Mutations in a minibinder against a YhcH/YjgK/YiaL family protein

The starting design was a 78-residue minibinder that set its first helix, part of its sheet and nearby loops against a YhcH/YjgK/YiaL family protein from Bacteroidia. All structures and outcomes described here were computed rather than measured.

Target sequence: MKNMIIDTLENASRYYMLHPSMEQAFDFLENVTAEDFPEGKTELIGEHLFGNGMVRDTKGFEDSIWESHEKYLDIHYLAEGEEKIFFAAEEDMKEVTPYDAEKDISVFEGSGHEVFVPEGGFVIFFPGEIHKALVHGEKPNKVKKMVIKLGGSKAFSEKKSRHRRLFF

Starting design: SKLTFEEQLKQFLAEKRGLTDKELEAIFAVGGVIPAIEGDSVVLFAKSFTDEQVEYFKENFPDHDVDKKGNKIIIKKK

In silico complex, binder last:
Amino acid sequence: MKNMIIDTLENASRYYMLHPSMEQAFDFLENVTAEDFPEGKTELIGEHLFGNGMVRDTKGFEDSIWESHEKYLDIHYLAEGEEKIFFAAEEDMKEVTPYDAEKDISVFEGSGHEVFVPEGGFVIFFPGEIHKALVHGEKPNKVKKMVIKLGGSKAFSEKKSRHRRLFF
Amino acid sequence: SKLTFEEQLKQFLAEKRGLTDKELEAIFAVGGVIPAIEGDSVVLFAKSFTDEQVEYFKENFPDHDVDKKGNKIIIKKK
Repeated sequence: MKNMIIDTLENASRYYMLHPSMEQAFDFLENVTAEDFPEGKTELIGEHLFGNGMVRDTKGFEDSIWESHEKYLDIHYLAEGEEKIFFAAEEDMKEVTPYDAEKDISVFEGSGHEVFVPEGGFVIFFPGEIHKALVHGEKPNKVKKMVIKLGGSKAFSEKKSRHRRLFF
Repeated sequence: SKLTFEEQLKQFLAEKRGLTDKELEAIFAVGGVIPAIEGDSVVLFAKSFTDEQVEYFKENFPDHDVDKKGNKIIIKKK
């Protein structure tokens, strides 16, 4: 059974130990508002810590894809609106599109379990966790969604080697 | 010795946008400011900025255009 983390920003400190940059990621999210929403890419530390802000309408279940990512730990945060996210175990899935290293994505088909993410909520996806996101309830709704990408231990190990004094 | 997250960020901003040591110190002297890069600009995020803080950044970045937009200060080379 695959697990996922869902919570709200007031509980962010519970998750600081999951990644060296987790506290900094959540500090940034505290400054992400619907009124002044940072659409597009925001680099905190280049490719090791960045955010992608999007303003989208949620879509129907059949119009969203099952996907996974390998390079980053993701925080999906809703500054405005709500969404359904589905998650699944690998044994319940069939890979449709093999891993694309340029886009850091694998695509699947299968079935899984529904989770509701309210406005102000976030979900953490670890590398390899299969999910289908941006799904609406009864009707499409607008979301302002920030996805923070936190580089994997391999990426930080390479930077740590060049910046030995940066990670400890 | 280890570098803190702040020191790592200073190195990144200097490398990516060519900020001087004095410009970097000016950013980190103001509490509650989170610097980032958006496109060709350095963007400072905070809960809010006072007019006094905006003028402070204008004074410390004379070779840049400095504009406030909501909870951001946008610093772009002239």

On the binder's first helix, F5, Q8 and F12 gathered around target I45, with F5 also reaching target Q24 and L49. In the first strand, binder I37 paired backbone to backbone with target E43, and binder E38 hydrogen bonded to target T42. Binder I34 and F45 rested on target F28, while the binder's loop residues K47 and N71 made polar contacts with target E30, N31 and D36. Each mutant was made from, and compared with, the best design so far, called the incumbent.

1. K16L replaced a lysine in the binder's first helix that only grazed target E43. The mutant's predicted affinity for the target decreased sharply, and the incumbent stood. No reliable pose emerged. A positive charge may matter beside this glutamate, although so light a contact does not explain the size of the loss.

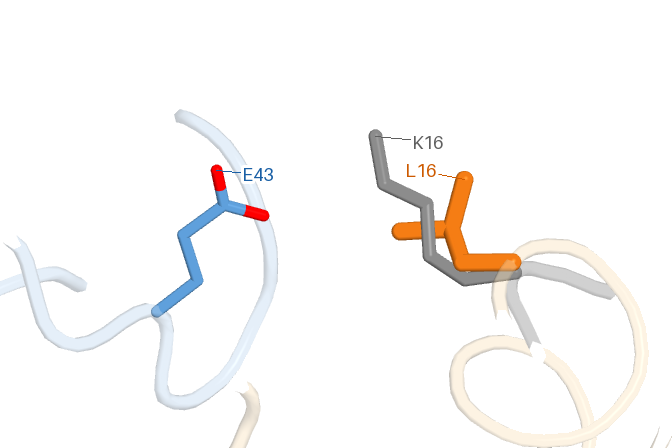
K16L is shown near target E43, with the old side chain gray, the new one orange and target residues blue. In every panel, a dashed line is a polar contact in that particular model; a bond that most other predictions lack is treated as absent in the text.

2. K72Q altered a lysine in the binder's fourth strand that brushed target D36 and P38. Under this mutation, predicted affinity went up, and the mutant became the incumbent. Q72 hydrogen bonded to the backbone of target D36, while binder N71 stopped packing against that residue. In this background, the amide's bond probably outweighed the lost packing.

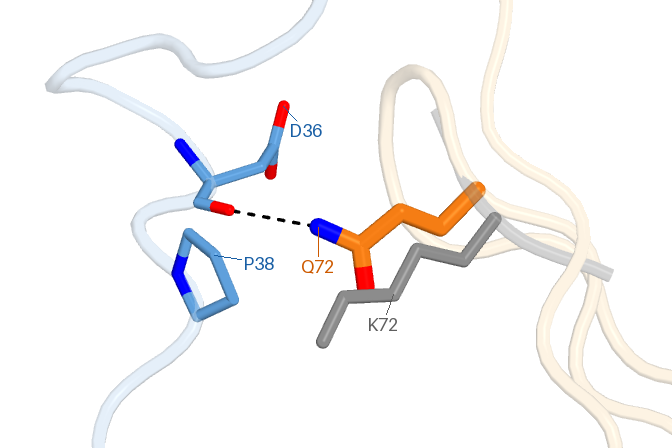
K72Q is shown with target D36 and P38.

3. K47S shortened a binder loop lysine that hydrogen bonded to the backbone of target E30 and, through its own backbone, to target N31. In terms of predicted binding, it was a large step backward and was dropped. The mutant could not be placed with confidence. Serine keeps the backbone groups, so lysine's reach or charge presumably mattered.

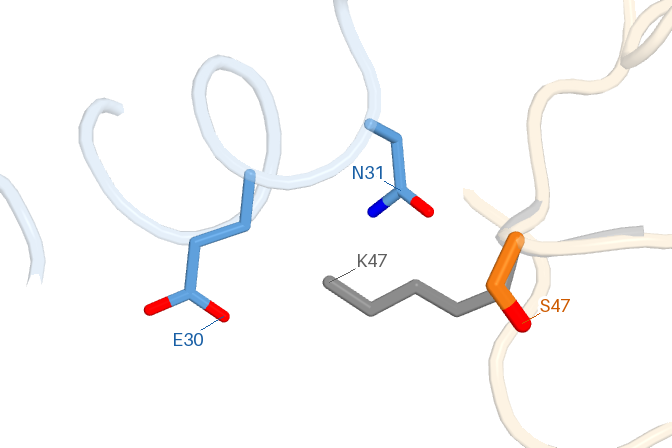
The K47S mutant is laid onto the earlier design's pose, beside target E30 and N31.

4. F12W enlarged a ring on the binder's first helix that lay along target E43, L44, I45 and G46. The mutant's computed affinity decreased greatly, so F12 stayed. The pose shifted: W12 hydrogen bonded to target E114 and rested against E114, V115 and F116, and binder E38 lost its hold on target T42. The indole was perhaps too bulky for the original site.

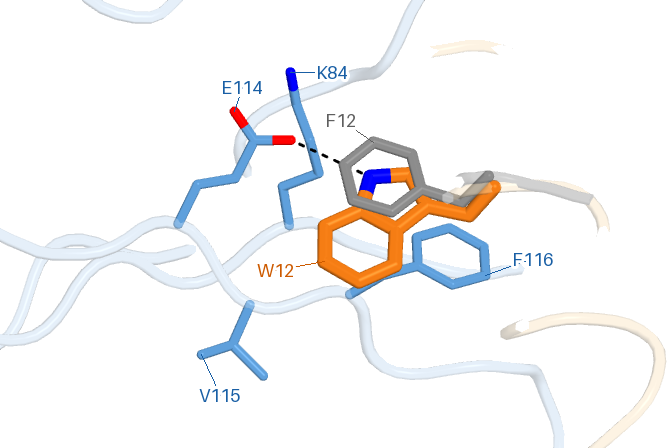
F12W is shown with target K84, E114, V115 and F116, the old binder laid onto the new pose.

5. I37V trimmed the binder strand residue whose backbone paired with that of target E43. With this mutation, modelled affinity went up, and V37 was carried forward. The pairing persisted, and binder K16 gained a salt bridge to target E43. Valine keeps the branching that suits a strand, and its smaller size may have let the neighbouring charges settle together.

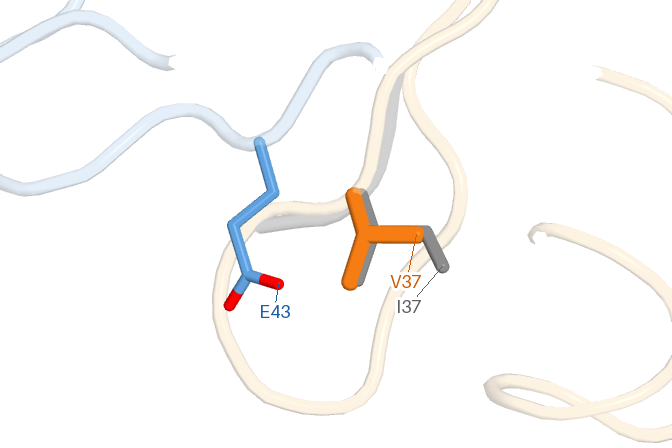
I37V is shown beside target E43.

6. K69Y put an aromatic ring in place of a lysine in the binder's third strand that had slight contact with target D36. For predicted binding, this was a major setback, and the lysine was retained. No trustworthy pose was found. Lost charge near the aspartate or added bulk could be responsible, but the contacts do not settle the matter.

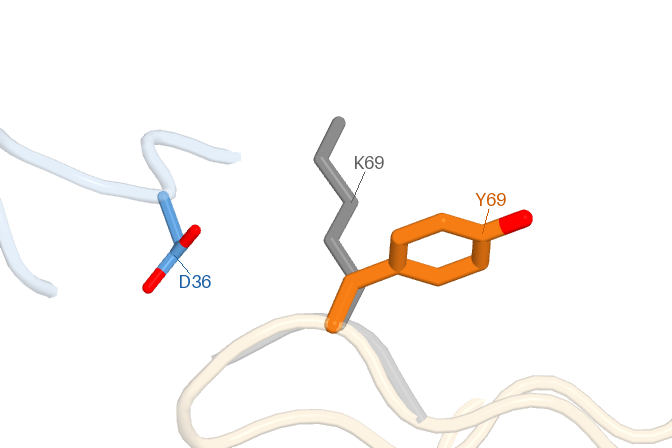
The K69Y mutant is laid onto the earlier design's pose, near target D36.

7. L9Q exchanged a leucine in the binder's first helix that scarcely met target L44 and I45. The mutant's predicted affinity increased greatly, and it became the incumbent. Q9 packed against target I45. Glutamine's longer, flexible side chain may reach that residue while offering a polar tip to solvent or nearby backbone, though this modest change explains the large gain only in part.

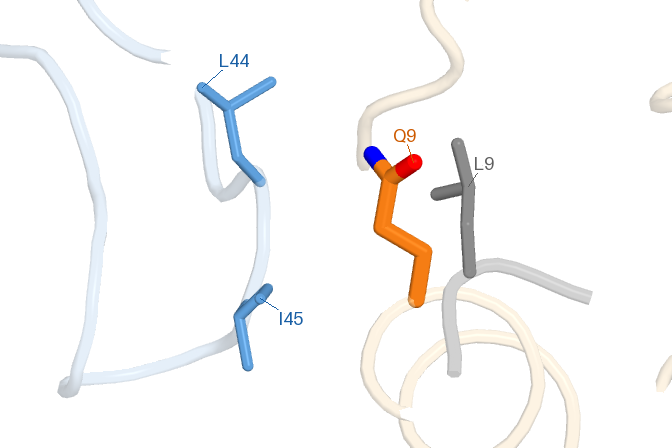
L9Q is shown with target L44 and I45.

8. K47E reversed the charge of the binder loop lysine, which now bonded only through its backbone to target N31. Under this mutation, expected affinity went down steeply, and the incumbent remained. The binder took a different pose, in which E47 had no lasting target contact. Repulsion from acidic target residues such as E30 is plausible, and the loss with neutral serine suggests that lysine itself contributed.

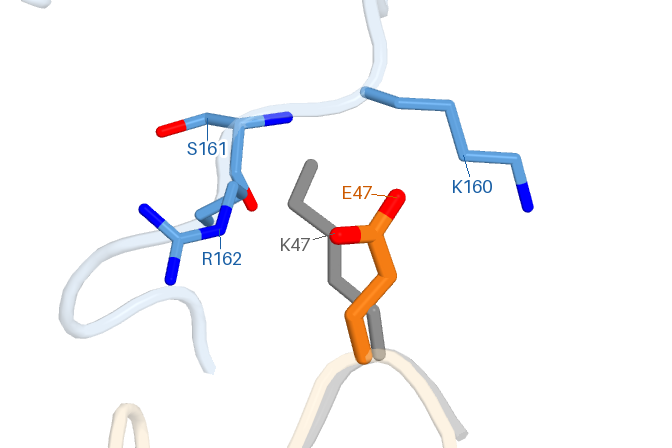
K47E is shown with target K160, S161 and R162, the old binder laid onto the new pose.

9. E38Q neutralized a glutamate in the binder's first strand that hydrogen bonded to and leaned on target T42. In terms of predicted binding, it was neither a gain nor a loss, and it was not adopted. Q38 kept both interactions. A threonine can bond with an amide as well as a carboxylate, so the charge appeared dispensable.

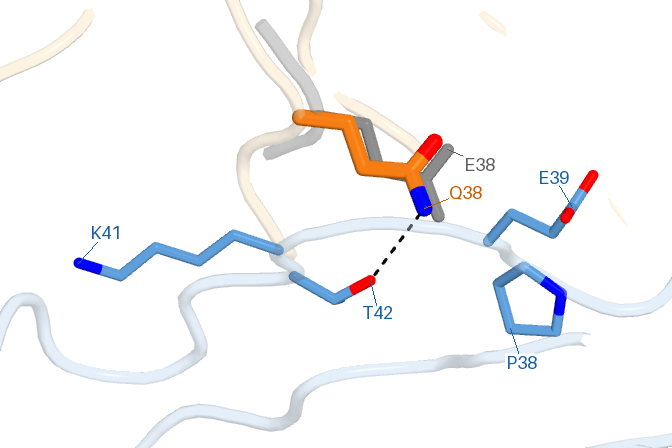
E38Q is shown with target P38, E39, K41 and T42.

10. A46Q lengthened a binder loop alanine that lightly touched target N31. The mutant's computed affinity was maintained, and the incumbent kept its alanine. Q46 made the same glancing contact, suggesting that the added amide found no useful partner.

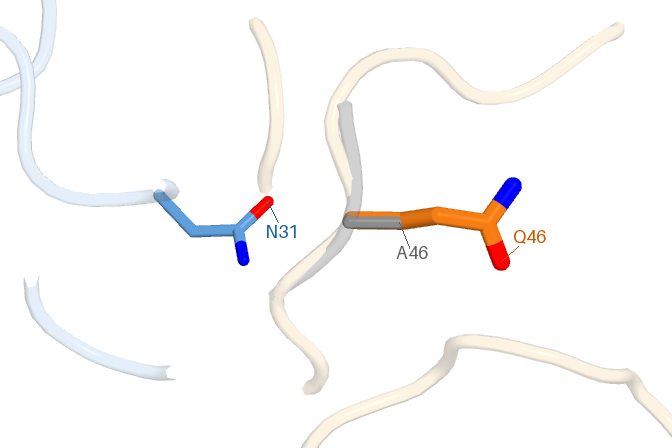
A46Q is shown near target N31.

11. N71Y replaced a binder loop asparagine whose side chain hydrogen bonded to the backbone of target N31. Under this mutation, predicted affinity went down, and N71 was kept. Y71 lost that bond and instead bonded through its own backbone to target D36. The compact amide probably supplied a geometry that the long phenol could not reproduce.

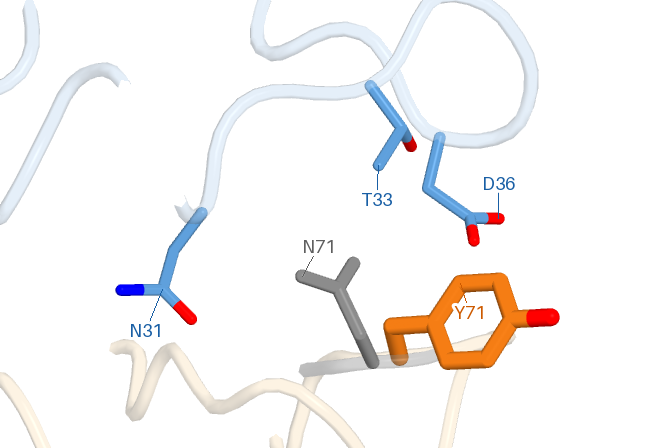
N71Y is shown with target N31, T33 and D36.

12. E15N changed a glutamate in the binder's first helix that had no persistent contact with the target. In modelled binding, the mutant was neither ahead of nor behind the incumbent, which stayed. N15 also made no stable contact, so this position seemed to lie outside the working interface.

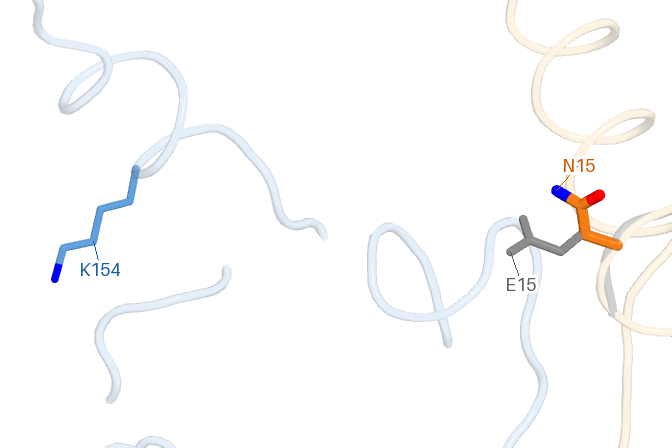
E15N is shown with target K154.

13. F12M put a flexible side chain in place of the binder ring that covered target E43 through G46. The mutant's expected affinity was essentially unchanged, and F12 remained. M12 lay against target E43, L44 and I45 but not G46, while binder Q9 traded its packing on target I45 for a hydrogen bond to the backbone of target L44. Methionine apparently covered enough of the strand, perhaps helped by that adjustment.

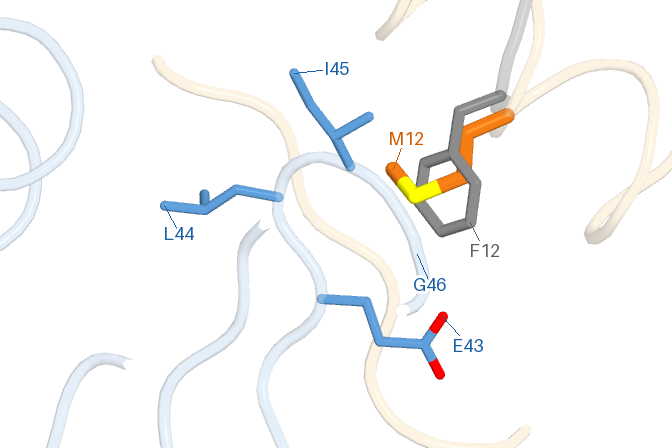
F12M is shown with target E43, L44, I45 and G46.

14. S1M replaced the binder's amino-terminal serine, which made no regular contact with the target. With this mutation, predicted affinity held steady, and it was not carried forward. M1 was equally unengaged, presumably because the added hydrophobic side chain had no target surface within reach.

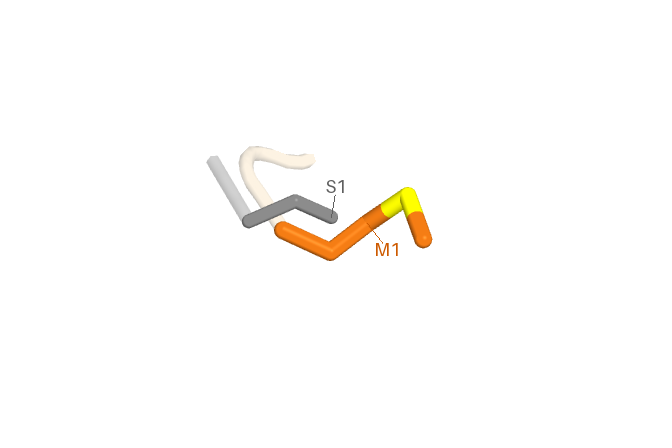
S1M is shown with no target residue close enough to be drawn.

15. F12H substituted a smaller, polar ring for the binder phenylalanine lying along target E43 through G46. In terms of computed binding, it was level with the incumbent, which was retained. H12 packed against target E43 and I45 and hydrogen bonded to the backbone at target E43 and G46. These bonds may have compensated for the reduced nonpolar contact.

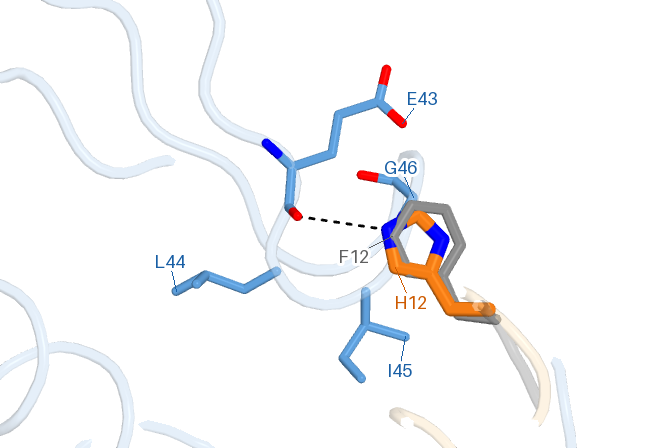
F12H is shown with target E43, L44, I45 and G46.

16. A46R placed a long, positive side chain at the binder loop alanine that skimmed target N31. The mutant's predicted affinity was maintained, and A46 again stayed. R46 still only skimmed that residue. As with glutamine, the extra length probably pointed away from the interface.

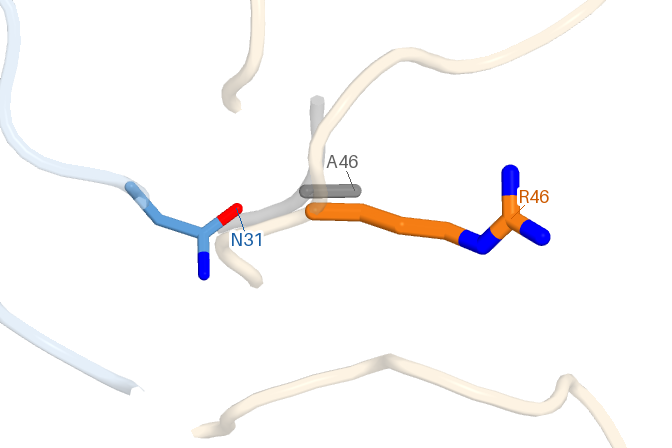
A46R is shown near target N31.

17. Q72K restored the binder's original lysine where glutamine hydrogen bonded to the backbone of target D36. Under this reversion, modelled affinity held steady, and the incumbent kept Q72. K72 lost the bond and merely brushed target D36 and P38. Glutamine's earlier advantage may have mattered less once binder V37 and Q9 were present, although the contacts do not show why.

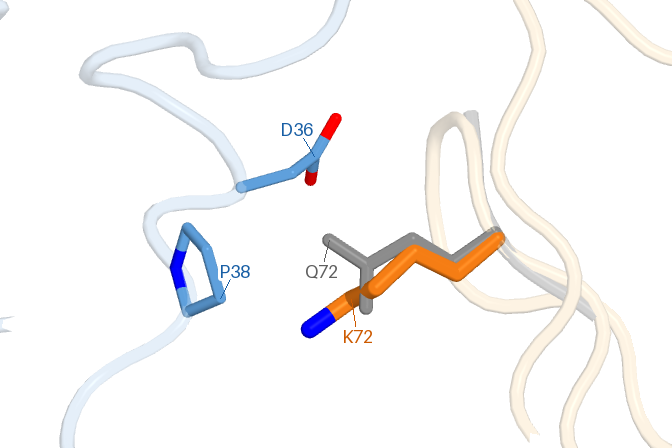
Q72K is shown with target D36 and P38.

18. Q8E introduced a negative charge at a glutamine in the binder's first helix that rested on target I45. For predicted binding, it was neither a gain nor a loss, and Q8 remained. E8 preserved the packing, and binder Q9 gained a hydrogen bond to the backbone of target L44. The contact at position 8 likely depended on the methylene groups that both side chains share.

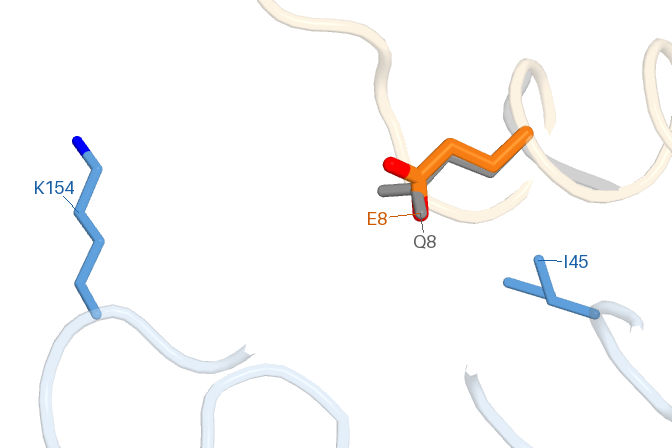
Q8E is shown with target I45 and K154.

The best design was the mutant from step 7, which carried L9Q/I37V/K72Q. Its predicted binding was far better than that of the start, and its interface was modelled with confidence.

Final design: SKLTFEEQQKQFLAEKRGLTDKELEAIFAVGGVIPAVEGDSVVLFAKSFTDEQVEYFKENFPDHDVDKKGNQIIIKKK

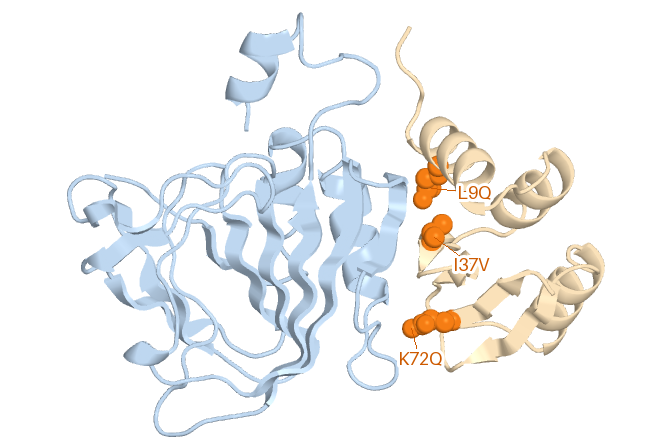
The final complex is shown with the target pale blue, the binder pale orange and the side chains that differ from the start as orange spheres.

The predictions favor a binder that follows the target strand from T42 to G46. Binder F5, Q8, Q9 and F12 surround target I45, with glutamine much preferred to leucine at position 9. Binder position 12 accepts phenylalanine, methionine or histidine, and positions 8 and 38 accept either glutamine or glutamate. Valine is favored over isoleucine at binder position 37, whose backbone pairs with target E43 while binder K16 supplies a salt bridge. The hydrophobic binder residues I34 and F45 cover target F28, although they, like F5, were never varied.

Along the target backbone at N31 and D36, the predictions favor amides at binder positions 71 and 72, the latter less consistently. The mutations tried at binder positions 1, 15 and 46 made little difference. The changes to avoid are tryptophan at binder position 12, tyrosine at 71, and replacement of binder K16, K47 or K69, which sit beside acidic parts of the target and where every substitution tried brought a large predicted loss.